Mutations in a minibinder against a bacterial VOC domain-containing protein

The binder covered a surface of its target, a bacterial VOC domain-containing protein, made largely of proline-rich loops, with an exposed phenylalanine and several charged side chains. All structures and binding outcomes described here were computed, and none was measured.

Target sequence: MADFIPPAHKTASPFADMRGHHVAVRTPDLETAKRWYVEKLDFRVVAEWDYADERLAYLAPATDDHFHVEVLGGGEPAPVDVRPYTDLGDSLKYAGYHHFCLNVASVVDTVEELRRRGVTIVTEPFELPAISRRLAFFRDPFGNLIELAEVLA

Starting binder sequence: RRRYRDGDVSKSDMRKLYVKVIRFAADGFDAYPEYVAIARSGLSLAEKYEAVEDLLDELAEERRRRRR

On the first helix of the 68-residue binder, Tyr18, Val19, Ile22 and Ala25 lay against target Pro79, Pro28, Phe142 and Pro141, respectively. Binder Asp30, in the following loop, paired with target Arg139, and the second helix reached target Pro84. Each round mutated the running best, initially this design, and only improvements were carried forward.

Round 1 changed tyrosine 18 to leucine, aspartate 30 to glutamate and valine 36 to leucine. Versus the running best, this variant was predicted to be much the weaker binder. It could not be placed reliably, so the loss might have arisen at target Pro79, Thr120, Arg139 or Pro84, the original residues' partners.

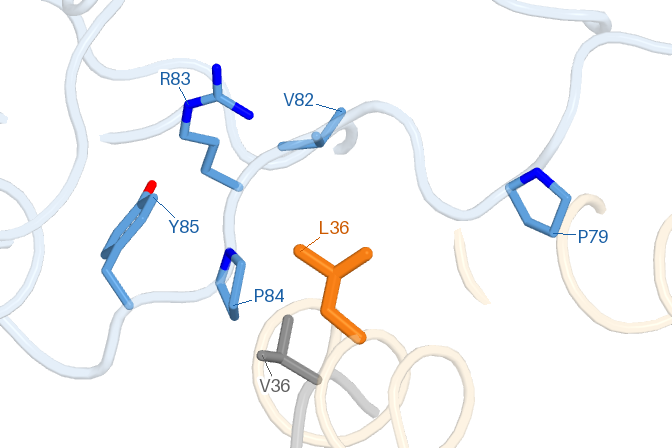
Valine 36 to leucine near target Val82 and Pro84, with the old side chain gray, the new one orange and target residues blue. Throughout, dashed lines are the polar contacts of just the one model drawn; the text counts only contacts that most of the models share.

For round 2, isoleucine 22 to glutamine, arginine 23 to glutamine and alanine 25 to glycine, predicted binding was sharply down. No convincing complex emerged. Polarity against target Phe142, a lost salt bridge to target Asp29 and a helix loosened by glycine were all plausible causes.

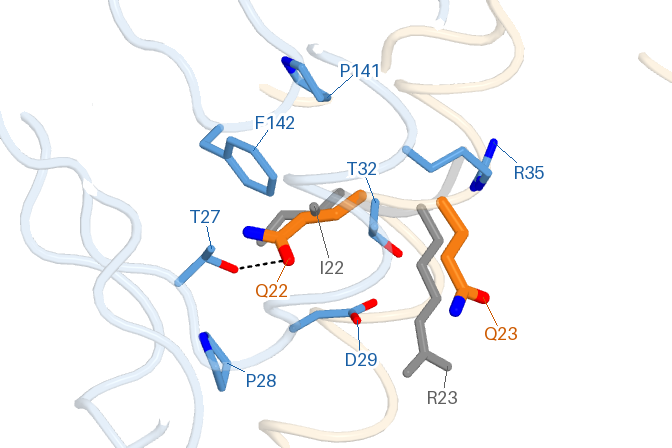
Isoleucine 22 and arginine 23 to glutamine, near target Pro28, Asp29 and Phe142.

In round 3, tyrosine 32 to tryptophan with valine 36 to lysine won on predicted binding and became the running best. Tyr32 had hydrogen-bonded to the backbone of target Val80. The larger Trp32 bonded to that of target Pro141, kept target Phe142 and Gly143, and reached Pro84. Binder Lys36 retained valine's contact with target Pro84, adding Val82 and a salt bridge to Asp90. Either mutation could have supplied the gain.

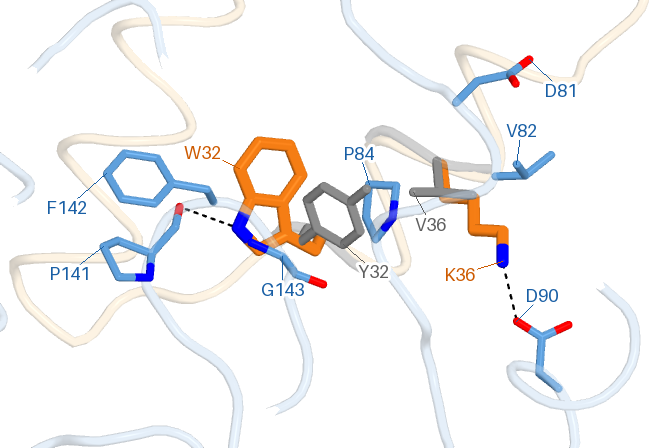
Tyrosine 32 to tryptophan and valine 36 to lysine, near target Pro84, Asp90 and Pro141.

When round 4 introduced isoleucine 22 to valine, alanine 25 to leucine and arginine 40 to histidine, modelled binding was greatly weakened. The old residues had touched target Pro28, Phe142, Pro141 and Asp81. Leucine may have crowded target Pro141, but no dependable structure showed this.

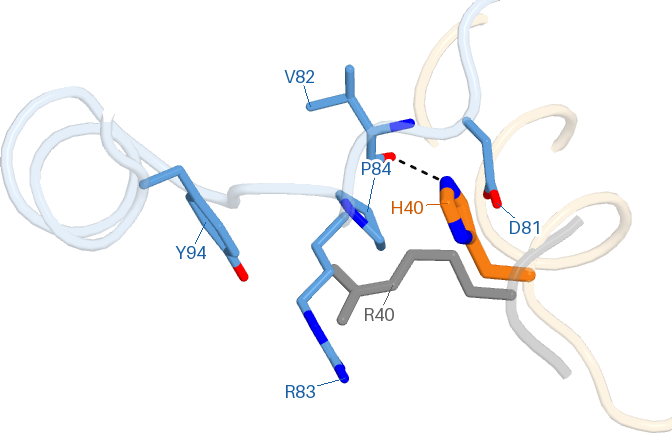
Arginine 40 to histidine, near target Asp81 and Tyr94.

Round 5, alanine 39 to phenylalanine with arginine 40 to valine, gave a binder predicted to be about as good as the running best, and was not kept. Phe39 gained packing against target Asp81 while Val40 largely gave it up, so the effects may have cancelled.

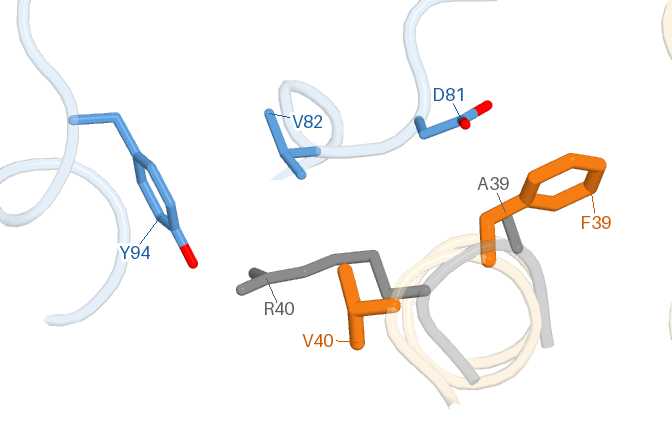
Alanine 39 to phenylalanine and arginine 40 to valine, near target Asp81 and Val82.

For round 6, arginine 15 to histidine, alanine 37 to arginine and alanine 39 to phenylalanine, predicted binding was up, and all three were kept. His15 preserved arginine's contact with target Glu76 and added Pro28 and Pro77. Where Ala39 had grazed target Asp81, Phe39 covered target Pro79, Val80 and Asp81. Binder Arg37 found no stable partner, suggesting that the two rings lying against the loops mattered more.

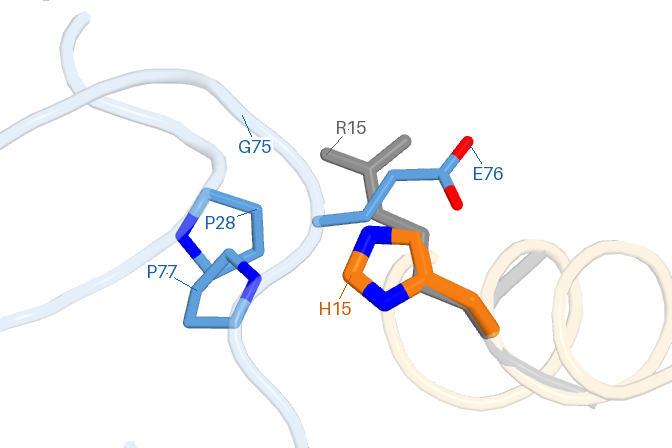
Arginine 15 to histidine, near target Pro28, Glu76 and Pro77.

In round 7, valine 19 to phenylalanine, proline 33 to tyrosine and arginine 68 to glutamine lost heavily on predicted binding. The binder's placement became uncertain. Compact Val19 and Pro33 had rested on target Pro28 and Thr86, where aromatic rings may not have fitted.

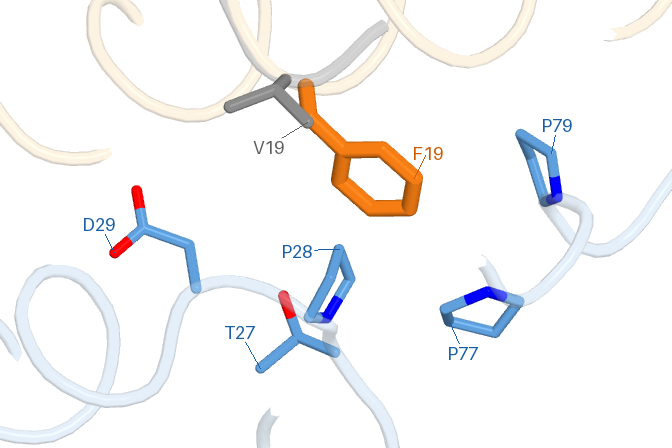
Valine 19 to phenylalanine, near target Pro28 and Asp29.

When round 8 introduced tyrosine 18 to valine and tryptophan 32 to isoleucine, computed binding was severely weakened, leaving no credible arrangement. Smaller, branched residues probably could not replace Tyr18 across target Pro28 and Pro79, or Trp32 between target Pro84 and the Pro141 loop.

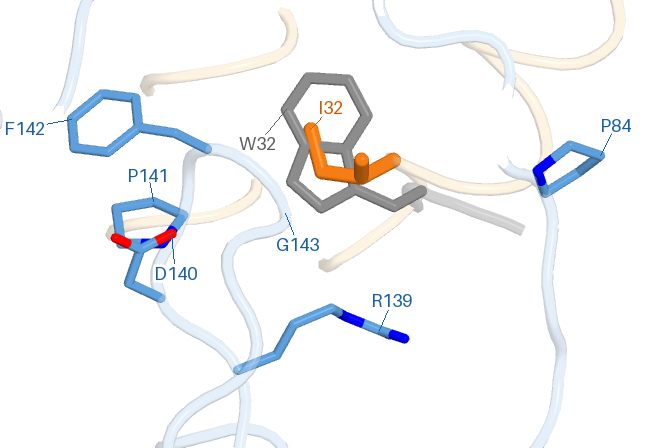
Tryptophan 32 to isoleucine, near target Pro84, Pro141 and Phe142.

Round 9, proline 33 to glutamate with arginine 68 to glutamine, gave a binder expected to be far weaker. It had no trustworthy position on the target. Since binder Arg68 had made no lasting contact, suspicion fell on replacing Pro33, which touched target Thr86 and may have shaped the start of its own helix.

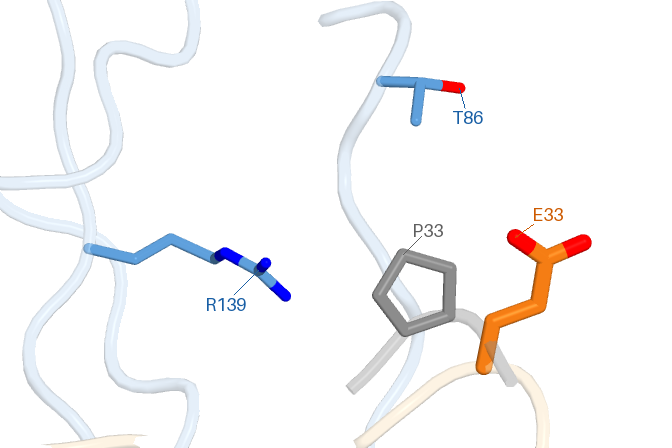
Proline 33 to glutamate, near target Thr86 and Arg139.

For round 10, histidine 15 to alanine and lysine 36 to phenylalanine, predicted binding was down. Ala15 lost histidine's packing and only brushed target Pro77 and Pro79. Phe36 lay against target Pro84 and Tyr85, but could not donate lysine's hydrogen bonds to the target backbone at Val82 and Pro84.

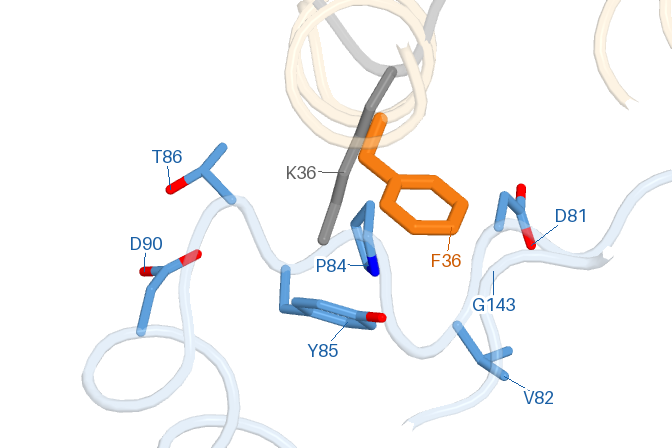
Lysine 36 to phenylalanine, near target Val82, Pro84 and Tyr85.

In round 11, valine 19 to alanine with aspartate 30 to isoleucine lost by a wide margin on predicted binding. No reliable complex was obtained. Alanine presumably offered target Pro28 less surface, while isoleucine could reproduce neither aspartate's hydrogen bond to target Thr120 nor its salt bridge to Arg139.

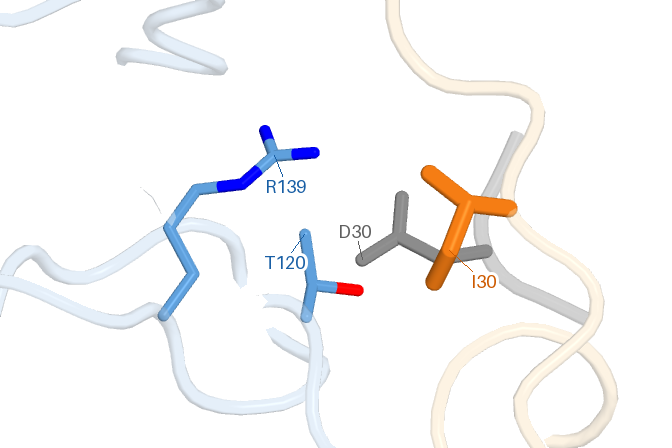
Aspartate 30 to isoleucine, near target Thr120 and Arg139.

When round 12 introduced tryptophan 32 to phenylalanine, arginine 40 to glutamate and tyrosine 49 to methionine, modelled binding was much weakened. Phe32, lacking the indole's reach and hydrogen-bond donor, retained only target Gly143. Arg40 had bonded to target Asp90 and Tyr94, whereas Glu40 put a like charge beside target Asp81. Binder position 49 made no steady contact either way.

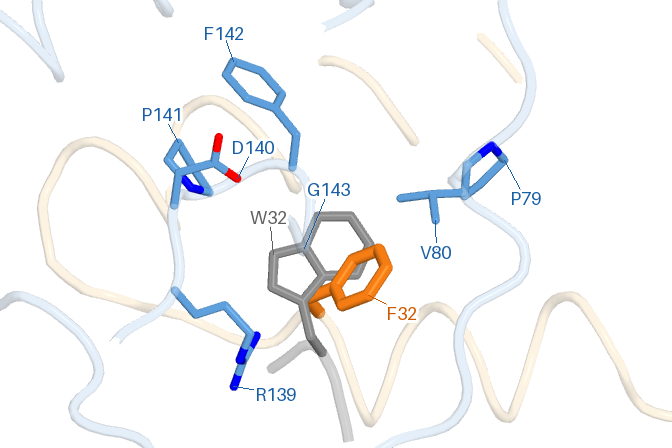
Tryptophan 32 to phenylalanine, near target Pro141, Phe142 and Gly143.

Round 13, valine 19 to glycine with tyrosine 35 to lysine, gave a binder predicted to be far weaker, with no clear docking position. Tyr35 had only skimmed target Pro79, though it may have supported the fold. Glycine removed the side chain covering target Pro28 and probably loosened the helix.

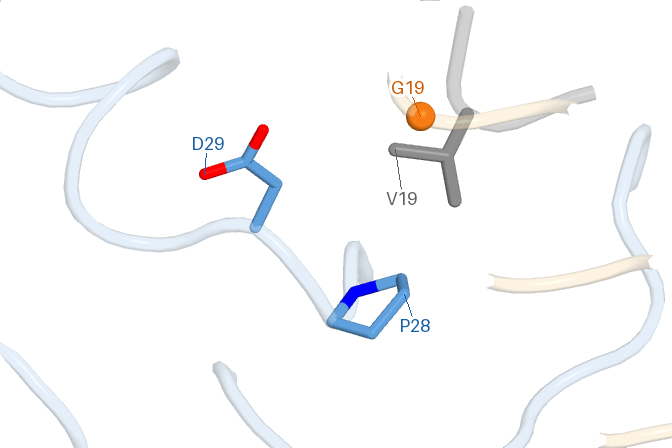
Valine 19 to glycine, near target Pro28 and Asp29.

For round 14, isoleucine 22 to valine, aspartate 27 to methionine and proline 33 to asparagine, computed binding was steeply down. Local contacts explained little: Val22 kept isoleucine's partners, Met27 had none, and Asn33 traded target Thr86 for Pro84 and the Tyr85 backbone. The cost may have been indirect, as binder Asp30 lost target Thr120.

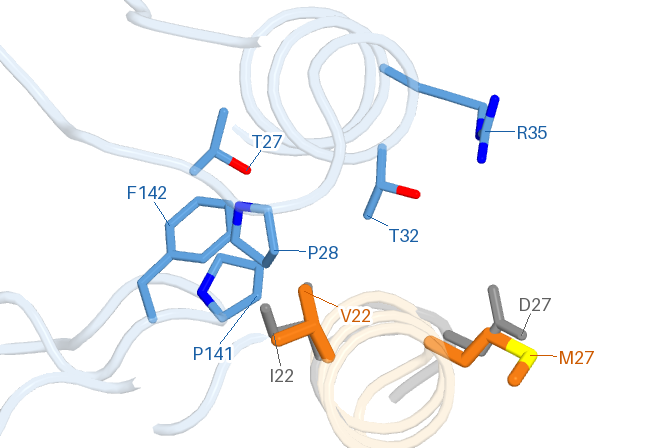
Isoleucine 22 to valine and aspartate 27 to methionine, near target Pro28, Arg35 and Phe142.

In round 15, isoleucine 22 to valine, lysine 36 to valine and arginine 63 to glutamate lost badly on predicted binding. The shorter Val22 kept target Phe142 but not Pro28, and Val36 touched target Pro84 without lysine's hydrogen bonds. Binder Trp32 also lost target Pro84 and its bond to Pro141. Binder Glu63 had no partner.

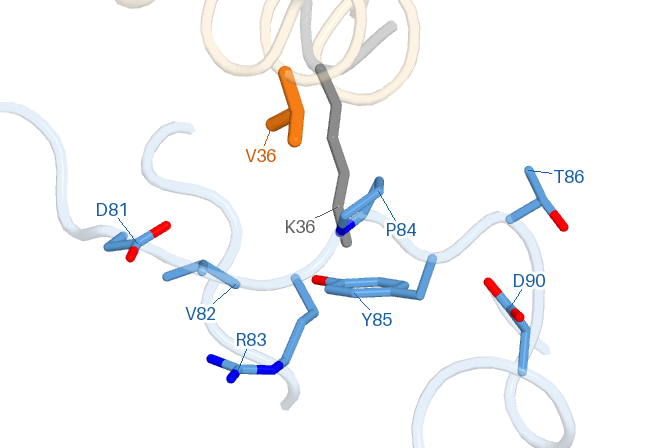
Lysine 36 to valine, near target Val82, Pro84 and Thr86.

When round 16 introduced lysine 36 to valine and phenylalanine 39 to methionine, expected binding was greatly weakened. Val36 met target Pro84 and Tyr85, again without hydrogen bonds, and flexible Met39 scarcely reached target Asp81, where the ring had covered a stretch of loop.

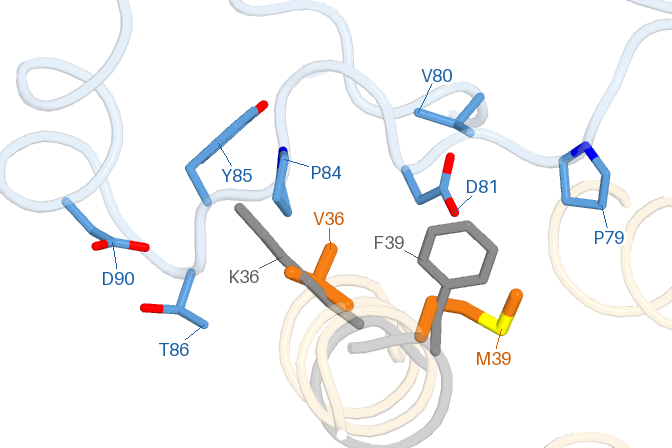
Lysine 36 to valine and phenylalanine 39 to methionine, near target Pro79, Asp81 and Pro84.

In round 17, arginine 40 to valine with leucine 45 to arginine won by a wide margin on predicted binding, and both were kept. Val40 exchanged arginine's bonds to target Asp90 and Tyr94 for packing along target Asp81, Val82 and Arg83. Binder position 45 made no steady contact, although an indirect contribution was possible. Val40 with Phe39 had merely tied in round 5, so any benefit apparently depended on the rest of the binder.

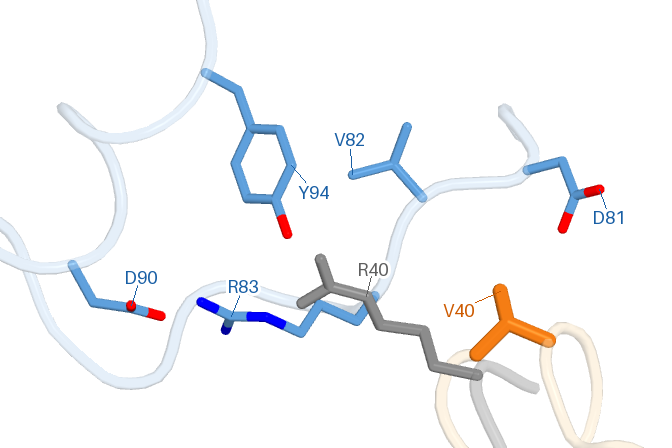
Arginine 40 to valine, near target Asp81, Val82, Arg83 and Asp90.

The round 17 design was the overall best, with a confidently modelled interface and far better predicted binding than the start. It carried His15, Trp32, Lys36, Arg37, Phe39, Val40 and Arg45.

Final binder sequence: RRRYRDGDVSKSDMHKLYVKVIRFAADGFDAWPEYKRIFVSGLSRAEKYEAVEDLLDELAEERRRRRR

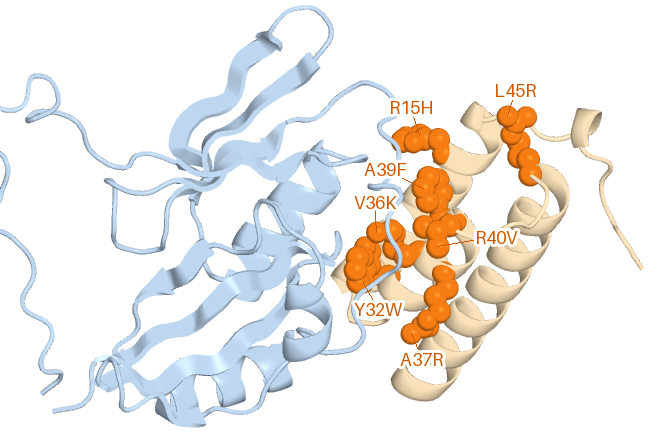
The final complex, with the target pale blue, the binder pale orange and side chains differing from the start as orange spheres.

Because mutations always came in groups, the preferences at single positions remained inferences. On the binder's first helix, the predictions favored rings at His15 and Tyr18, aliphatic Val19 and Ile22, and a small Ala25, together covering the target's prolines and Phe142. They favored keeping binder Asp30 opposite target Thr120 and Arg139. On the second helix, they favored Trp32 and Lys36, which combined packing with hydrogen bonds to the target backbone, alongside Pro33 and, in the final setting, nonpolar Phe39 and Val40 against the loop around target Asp81. They disfavored variants that shrank binder positions 18, 22 or 32, resized Val19, replaced Asp30 or Pro33, made position 36 nonpolar, or placed an acid at position 40.